# Reading an antibody interface with Stn1, side chain by side chain

The target is a protein from the Peronosporaceae that contains the N-terminal domain of Stn1, a subunit of the telomere-associated CST complex. The site combines a helix, several strands and nearby loops, mixing hydrophobic patches with charged side chains.

Target sequence: MSAPKRGGSTAKAFAGQIYSALRYSSRSTPTISGVECSRLWVQGVVVATSEERKQCTVDDGTGVLRLELKVFLKNAPPGVDARPQLGDYIMAIGPMQKVKTDAAVSVRTLVAHQVVKLDAKLQREPMWFLEVIEYWTSVVNTPAT

The starting antibody Fv: VH: QVQLQESGPGLVKPSETLSLTCTVSGFPVDIDAWHWVRQAPGKGLEWLGVIDGDGDTTYNTPFTSRLTISVDTSKNQFSLKLSSVTAADTAVYYCARVVFAYFLHWGQGTLVTVSS VL: EIVLTQSPDFQSVTPKEKVTITCRASQSISKKLHWYQQKPDQSPKLLIKHASILESGIPSRFSGSGSGTDFTLTINSLEAEDAATYYCQQAKSLPLTFGQGTKLEIK

Modelled complex:
């Protein structure tokens, strides 16, 4: 049985949904409401960074998600410090994978291919909450192919 | 917010197995890696080992033959068993979460005394 | 295994003075070193991560420096509440290891 396809293939998700879907699974790719989420769109406040800021964690109110930034930073424009800082509100897009931390222990981490710092003066957190709800409401109301 | 709490017997007889459980709240135990650290009275901190969410373990060399760390996802707990204990294993035992290779969340610690 | 050696083992200090604690690693660990404070009957508390980054909620009188094999924790104006034992911890490789500790007491 094949996983359902979705246009664009990027799923908006909360950290809590991702972790709930990965619980009891040996796979790194979560399945949420019958959708295999090979690319995830997440948003949150940066609450911790690694020593070189090539990894960070974001808090979206439902949980704290680890991000690996190496792929995103490798493709950043030269001469730009694109590394997120503590307190930044960011979005990130990428797959979940098992990634080695600074302590040489591997944990499930979103490997970000895209990261955007969002304006902190906007109501980004409540709008993101509604966007995720609306996304999954749309998935439930759309017949699978 | 992640919280960790150790539990288990405070007194263990020599040659028996020391058994402790860490209850994790605020985070799923099977997604992250979890550590045990101990501290003998008046002494420094000693890292014992780690278990990841897939159940893979790494133990500090002196403990590889006696130490077992395990995870119970249904109770959101991870555990430590140390076999064949002696008085040298008397210590405060901490469970801990490491984030970016530093110990960010510690349990309160539980003293285990090995005595006949 | 990476051995961390702290100096001094013990220091009795006067309030408002500057205190310096050193940690030496047996091999290069770049900036993969963290500092903890432990008061009696308490779990350790993270102070400094990645050699020099102050943890949220830690007073600015604490600072860290160093890279490679030699690291320093500095308390710029000691307060009575800073009487504790301080540990460094390396994060380059497993097994994770700690320094032997430095106990600070107030004169």
């Amino acid at each position: 049985m094949s996983a359902p396809k979705r246009g664009g293939s990027t799923a908006k998700a909360f950290a809590g949904q991702i972790y709930s879907a990965l619980r009891y699974s040996s796979r790194s790719t979560p399945t949420i409401s019958g959708v295999e989420c090979s690319r995830l769109w997440v948003q949150g406040v940066v609450v911790a960074t690694s020593e070189e800021r090539k990894q960070c964690t974001v808090d979206d109110g439902t949980g704290v998600l680890r991000l690996e930034l190496k792929v995103f930073l490798k493709n950043a424009p030269p001469g730009v410090d694109a590394r997120p800082q503590l307190g930044d509100y960011i979005m990130a897009i990428g797959p979940m994978q098992k990634v080695k931390t600074d302590a040489a222990v591997s944990v499930r981490t979103l490997v970000a291919h895209q990261v955007v710092k969002l304006d902190a003066k906007l109501q980004r957190e409540p709008m993101w909450f509604l966007e995720v709800i609306e996304y999954w409401t749309s998935v439930v109301n759309t017949p699978a192919t | 917010q992640v919280q960790l709490q150790e539990s288990g017997p405070g007194l263990v007889k020599p040659s028996e197995t020391l058994s402790l459980t860490c209850t994790v709240s605020g985070f799923p135990v099977d997604i992250d890696a979890w550590h045990w650290v101990r501290q003998a009275p008046g002494k420094g901190l000693e890292w014992l080992g780690v278990i990841d969410g897939d159940g893979d373990t790494t133990y500090n060399t002196p403990f590889t033959s006696r130490l077992t760390i395990s995870v119970d996802t249904s109770k959101n707990q991870f555990s430590l068993k140390l076999s064949s204990v002696t008085a040298a294993d008397t210590a405060v035992y901490y469970c801990a979460r490491v984030v970016f290779a530093y110990f960010l969340h510690w349990g309160q610690g539980t003293l285990v005394t090995v005595s006949s | 295994e990476i051995v961390l050696t702290q100096s001094p083992d013990f220091q009795s200090v006067t309030p408002k003075e500057k205190v310096t604690i050193t940690c030496r690693a047996s091999q290069s660990i770049s900036k993969k070193l963290h500092w903890y404070q432990q008061k009696p009957d308490q779990s350790p508390k993270l102070l400094i991560k990645h050699a020099s980054i102050l943890e949220s909620g830690i007073p600015s009188r604490f600072s860290g420096s160093g890279s490679g094999t030699d690291f320093t924790l500095t308390i710029n104006s000691l307060e009575a509440e800073d009487a504790a034992t301080y540990y460094c911890q390396q994060a380059k490789s497993l097994p994770l290891t700690f320094g032997q500790g430095t106990k600070l007491e107030i004169k």

Numbering runs sequentially along each chain rather than following an antibody scheme. All structures here are computed, so every effect on binding is a prediction, not a measurement. Each mutant is built from the working design, the best so far, and compared with it.

## 1. Heavy-chain p.Asp32Pro

Heavy-chain Asp32, in CDR-H1, forms a salt bridge with target Arg66. Replacing it with proline is predicted to improve binding, and this mutant becomes the working design.

Proline gives up the bridge and rests against target Val107. Heavy-chain Asp56 pairs with target Lys98, while target Arg66 meets heavy-chain Phe100 and no longer lies near the like-charged heavy-chain Arg97. These adjustments may outweigh the lost bridge.

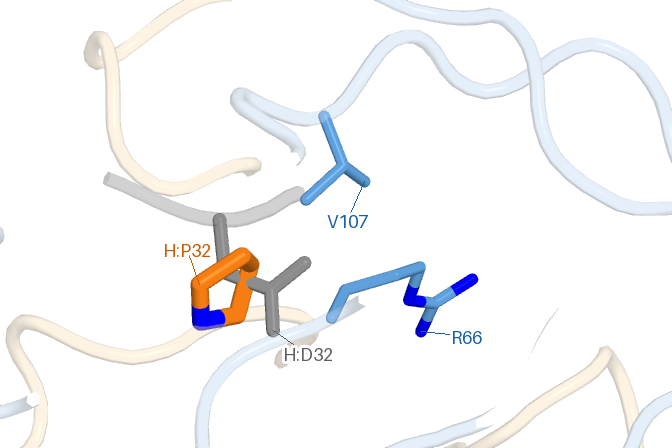
Heavy-chain p.Asp32Pro beside target Arg66 and Val107, with the old side chain gray, the new one orange and target residues blue. These views use one predicted model apiece and draw its polar contacts as dashes; the text goes by what most predictions agree on, which may be fewer bonds.

## 2. Heavy-chain p.Phe100Pro and light-chain p.Ser93Thr/p.Leu96Arg

Heavy-chain Phe100, in CDR-H3, lies across target Ala48 to Ser50, Gln55 to Thr57, and Arg66. Both light-chain residues, in CDR-L3, only graze target Ala103. The mutant ranks far worse and is dropped.

No reliable bound arrangement emerges. Losing the broad aromatic contact is a plausible cause, but the light-chain changes could contribute.

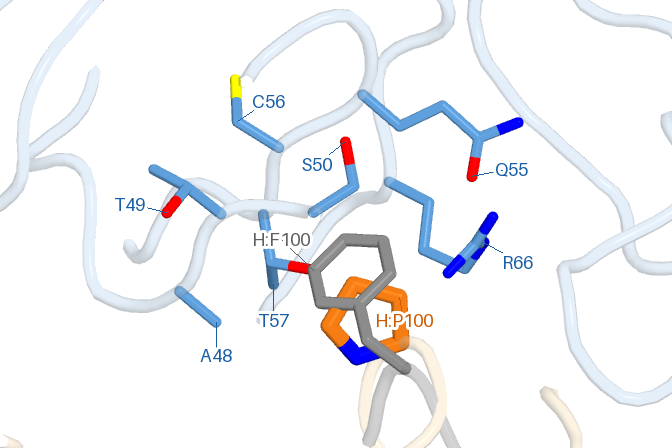
Heavy-chain p.Phe100Pro with target Ala48 to Ser50, Gln55 to Thr57, and Arg66.

## 3. Heavy-chain p.Phe27Tyr/p.Ile31Phe/p.Gly53Val

In CDR-H1, heavy-chain Phe27 touches target Val64, and heavy-chain Ile31 touches target Tyr19. Heavy-chain Gly53, in CDR-H2, has no consistent partner. Together the changes are predicted to be advantageous, and all are carried forward.

The antibody shifts on the target. Heavy-chain Tyr27 adds contact with target Tyr19, while heavy-chain Phe31 nestles against target Ile18, Tyr19, Leu22 and Arg108. Heavy-chain Val53 meets target Lys98, Ser106 and Val107. The new phenylalanine and valine also form backbone-to-backbone hydrogen bonds with target Arg108 and Ser106, respectively.

In exchange, salt bridges to target Arg23 and Arg108 disappear, and heavy-chain Pro32 eases away from target Val107. Fuller packing and backbone pairing probably repay these costs, though no single change can take the credit.

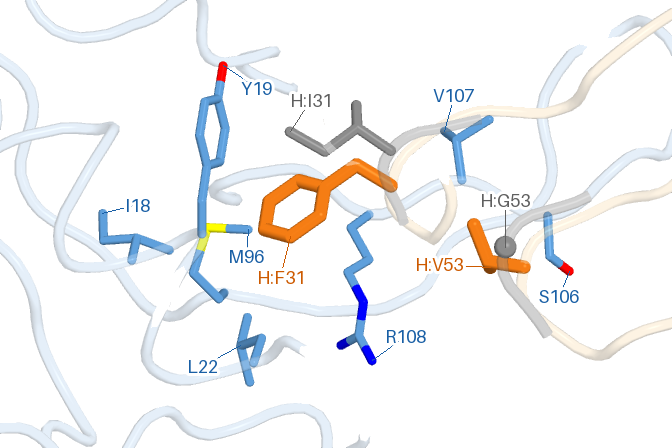
Heavy-chain p.Ile31Phe/p.Gly53Val near target Ile18, Tyr19, Leu22 and Ser106 to Arg108, with the old binder laid onto the new pose.

## 4. Heavy-chain p.Phe31Gln

Heavy-chain Phe31 contacts both the target helix and target Arg108. Glutamine here is expected to reduce affinity, so phenylalanine stays.

Of the ring's partners, glutamine keeps only target Tyr19, and the backbone bond to target Arg108 is lost. A flexible polar side chain seems a poor match for the helix's hydrophobic face.

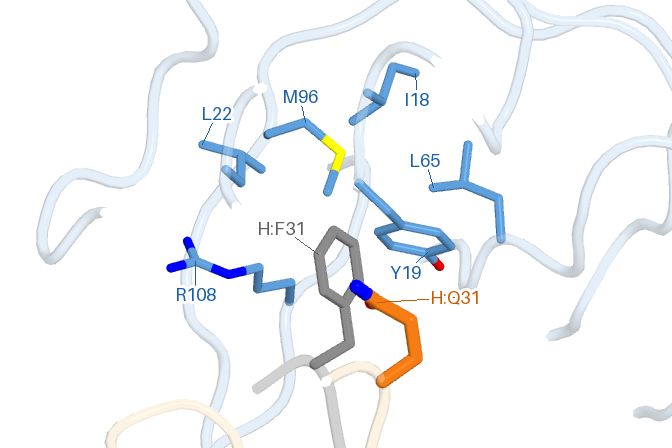
Heavy-chain p.Phe31Gln among target Ile18, Tyr19, Leu22 and Arg108.

## 5. Heavy-chain p.Tyr27Asn/p.Asp54Thr/p.Val99Leu

Heavy-chain Tyr27 leans on target Tyr19 and Val64. Heavy-chain Asp54, in CDR-H2, makes a salt bridge with target Lys98 and a hydrogen bond with target Ser106. Heavy-chain Val99, in CDR-H3, has no lasting contact. The result is a large predicted loss, and the working design stands.

The complex cannot be modeled with confidence. Removing an aromatic contact and a charge pair at once may be responsible, but the effects cannot be separated.

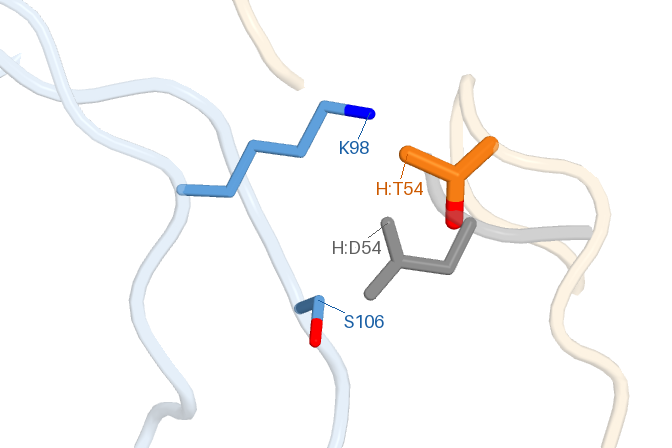
Heavy-chain p.Asp54Thr beside target Lys98 and Ser106, with the mutant laid onto the working design's pose.

## 6. Heavy-chain p.Phe100Ile

Heavy-chain Phe100 covers target Ala48 to Ser50 and Gln55 to Thr57. Isoleucine is predicted to impair binding and is not kept.

It still reaches target Thr49, Ser50 and Cys56, but misses Ala48, Gln55 and Thr57. Hydrophobicity alone appears insufficient: a flat ring can span neighboring strands that a shorter, branched side chain covers only partly.

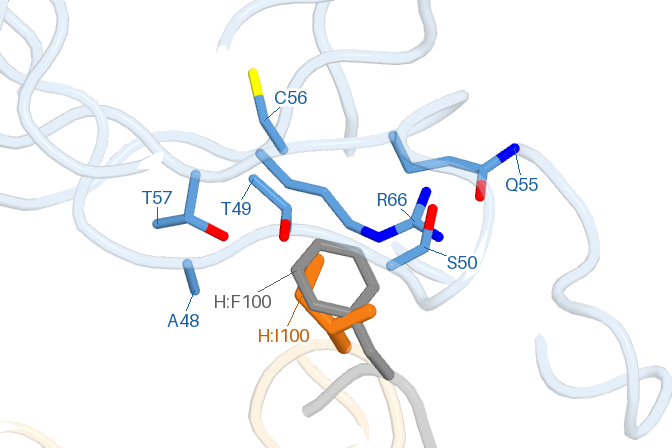
Heavy-chain p.Phe100Ile against target Ala48 to Ser50 and Gln55 to Thr57.

## 7. Heavy-chain p.Pro32Asp

In the working design, heavy-chain Pro32 only brushes target Val107. Restoring the starting aspartate brings a large predicted gain, making this the new working design.

The salt bridge with target Arg66 returns. Target Arg23 also gains packing from heavy-chain Pro28, a salt bridge from heavy-chain Asp30 and a hydrogen bond from heavy-chain Asn76.

The opposite swap ranks better in mutant 1, so context matters. After the shift in mutant 3, proline has little packing left to offer, and aspartate may let the loop settle against both arginines.

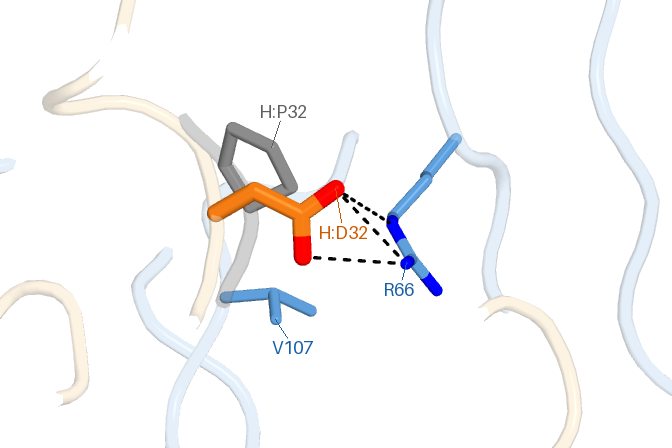
Heavy-chain p.Pro32Asp with target Arg66 and Val107.

## 8. Heavy-chain p.Phe31Gly/p.Asp54Tyr/p.Phe100Leu

Heavy-chain Phe31 sits on the target helix, heavy-chain Asp54 engages target Lys98 and Ser106, and heavy-chain Phe100 covers the strands around target Cys56. This combination is predicted to be severely damaging and is set aside.

There is no dependable pose to inspect. Stripping two rings from their patches while removing a salt bridge probably weakens too much of the interface.

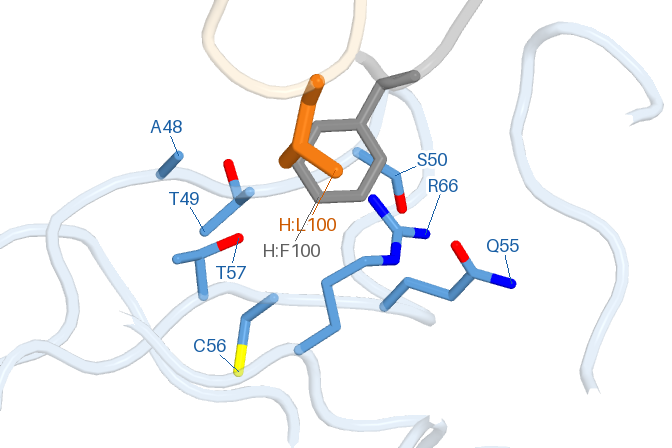
Heavy-chain p.Phe100Leu near target Ala48 to Ser50 and Gln55 to Thr57.

## 9. Light-chain p.Ala91Ser

Light-chain Ala91, in CDR-L3, makes no persistent contact with the target. Serine is predicted to be tolerated, ranking about the same, and the working design keeps alanine.

Serine finds no partner either, which likely explains why the added hydroxyl matters so little.

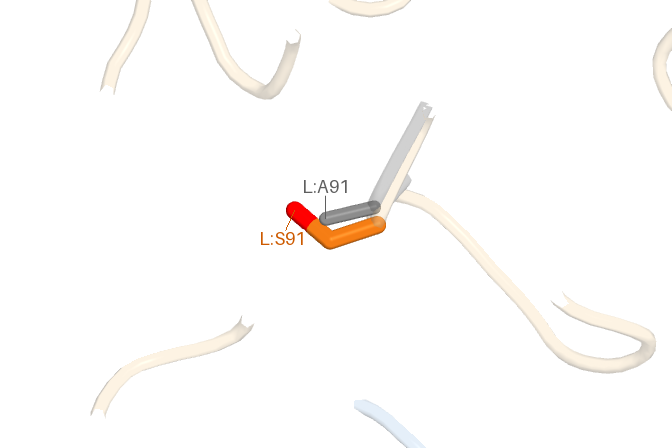
Light-chain p.Ala91Ser, with no target residue close enough to draw.

## 10. Heavy-chain p.Phe31Trp and light-chain p.Lys31Ser/p.Ala91Ser

Heavy-chain Phe31 fits against target Ile18, Tyr19, Leu22 and Arg108. Light-chain Lys31, in CDR-L1, skims target Glu51, and light-chain Ala91 has no regular partner. The mutant ranks worse, and none of its changes is retained.

Tryptophan preserves the old contacts and extends to target Leu65 and Met96. Light-chain Ser31 hydrogen-bonds to target Glu51, and light-chain Ser91 just reaches target Asp102. These contacts do not explain the loss. The larger ring might fit awkwardly, or removing a positive charge near target Glu51 might cost some attraction.

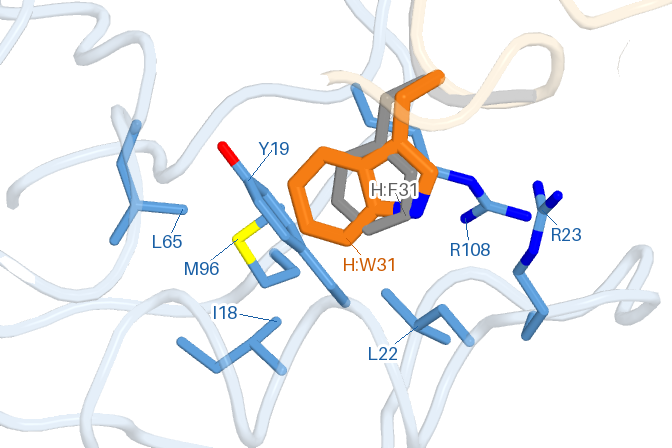
Heavy-chain p.Phe31Trp among target Ile18, Tyr19, Leu22, Leu65, Met96 and Arg108.

## 11. Heavy-chain p.Phe31His

The partners of heavy-chain Phe31 include the nonpolar target residues Ile18 and Leu22. Histidine is expected to reduce affinity sharply, leaving the working design as it is.

Histidine holds on to target Tyr19, Leu22 and Arg108, including the backbone bond, but loses target Ile18. Heavy-chain Pro28 also parts from target Arg23. These modest differences hardly account for so large a drop, which may reflect the cost of burying polar ring nitrogens.

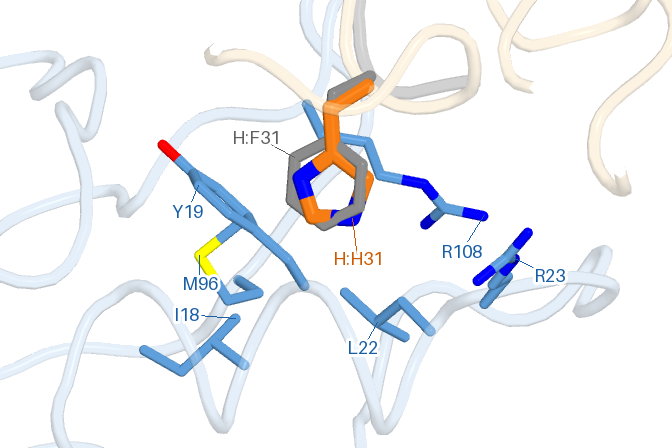
Heavy-chain p.Phe31His beside target Ile18, Tyr19, Leu22, Arg23 and Arg108.

## 12. Heavy-chain p.Phe31Leu/p.Ala33Phe/p.Val99Thr

Heavy-chain Phe31 lies against the target helix, heavy-chain Ala33 touches target Val105, and heavy-chain Val99 has a glancing contact with target Arg66. A large predicted loss follows, and the mutant is discarded.

Its placement on the target is uncertain. Leucine may underfill the helical patch, and the new phenylalanine may crowd target Val105, but neither change is tested alone.

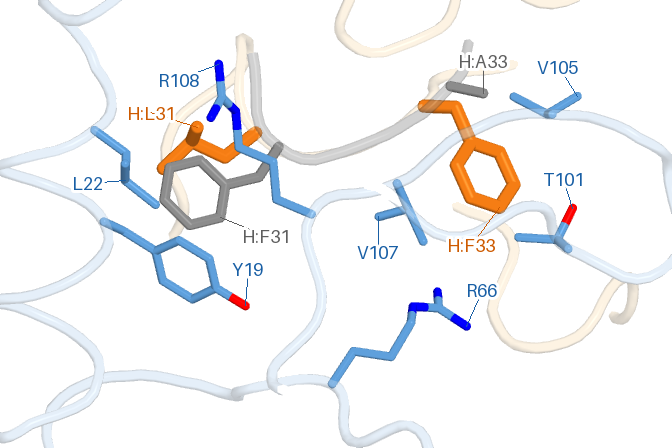
Heavy-chain p.Phe31Leu/p.Ala33Phe with target Tyr19, Leu22, Arg66, Val105 and Val107.

## 13. Light-chain p.Ile53Thr

Light-chain Ile53, in CDR-L2, has no stable contact with the target. The change is predicted to be neutral, and isoleucine remains.

Threonine does not engage the target either, so the added polarity probably falls outside the interface.

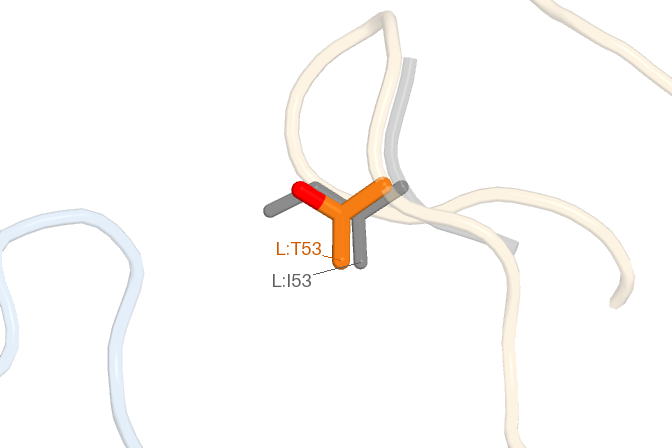
Light-chain p.Ile53Thr, with no target residue near enough to show.

## 14. Heavy-chain p.Val53Asn

Heavy-chain Val53 rests on target Lys98, Ser106 and Val107, pairing its backbone with that of the serine. With asparagine the design ranks far worse, so valine is kept.

Asparagine retains those contacts and adds a hydrogen bond to target Ser106. However, heavy-chain Asp54 loses its own bond to that serine, and heavy-chain Asp30 loses its salt bridge with target Arg23. The amide may simply displace an existing bond while being costlier to remove from water.

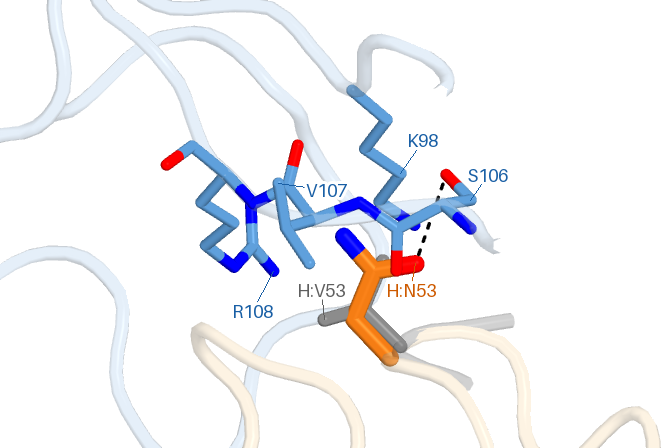
Heavy-chain p.Val53Asn beside target Lys98, Ser106, Val107 and Arg108.

## The best design and what this target wants

Mutant 7 is the best overall and ranks far better than the start. It differs from the start by heavy-chain p.Phe27Tyr/p.Ile31Phe/p.Gly53Val, and its interface is modeled with confidence.

Final sequence: VH: QVQLQESGPGLVKPSETLSLTCTVSGYPVDFDAWHWVRQAPGKGLEWLGVIDVDGDTTYNTPFTSRLTISVDTSKNQFSLKLSSVTAADTAVYYCARVVFAYFLHWGQGTLVTVSS VL: EIVLTQSPDFQSVTPKEKVTITCRASQSISKKLHWYQQKPDQSPKLLIKHASILESGIPSRFSGSGSGTDFTLTINSLEAEDAATYYCQQAKSLPLTFGQGTKLEIK

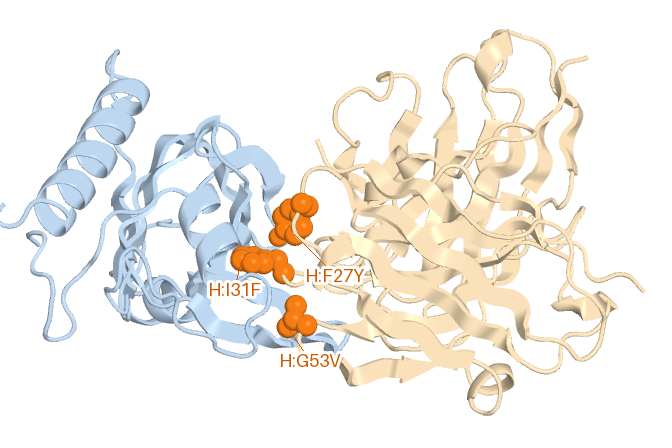
The whole final complex, with the target pale blue, the binder pale orange and side chains that differ from the start as orange spheres.

The predictions favor an interface carried by the heavy chain, with two phenylalanines as anchors. Heavy-chain Phe31 meets the target helix at Ile18, Tyr19 and Leu22, while heavy-chain Phe100 spans the strands around target Thr49 and Cys56. At heavy-chain position 53, they favor a compact nonpolar valine beside target Ser106 and Val107. Heavy-chain Tyr27 also touches the helix, though its own contribution is never isolated.

Acidic side chains complement the site's positive charges: heavy-chain Asp30, Asp32 and Asp54 pair with target Arg23, Arg66 and Lys98, respectively. Only heavy-chain Asp32 is tested alone, and its predicted advantage depends on the surrounding residues.

The predictions argue against glutamine or histidine at heavy-chain position 31, asparagine at 53 and a smaller aliphatic residue at 100, as well as against disturbing several contact points together. Light-chain positions 53 and 91 accept the small polar residues tried, without predicted benefit. Extra bulk or an extra hydrogen bond is no assurance of a gain: the favored design keeps nonpolar side chains on the hydrophobic patches and the neighboring charge pairs intact.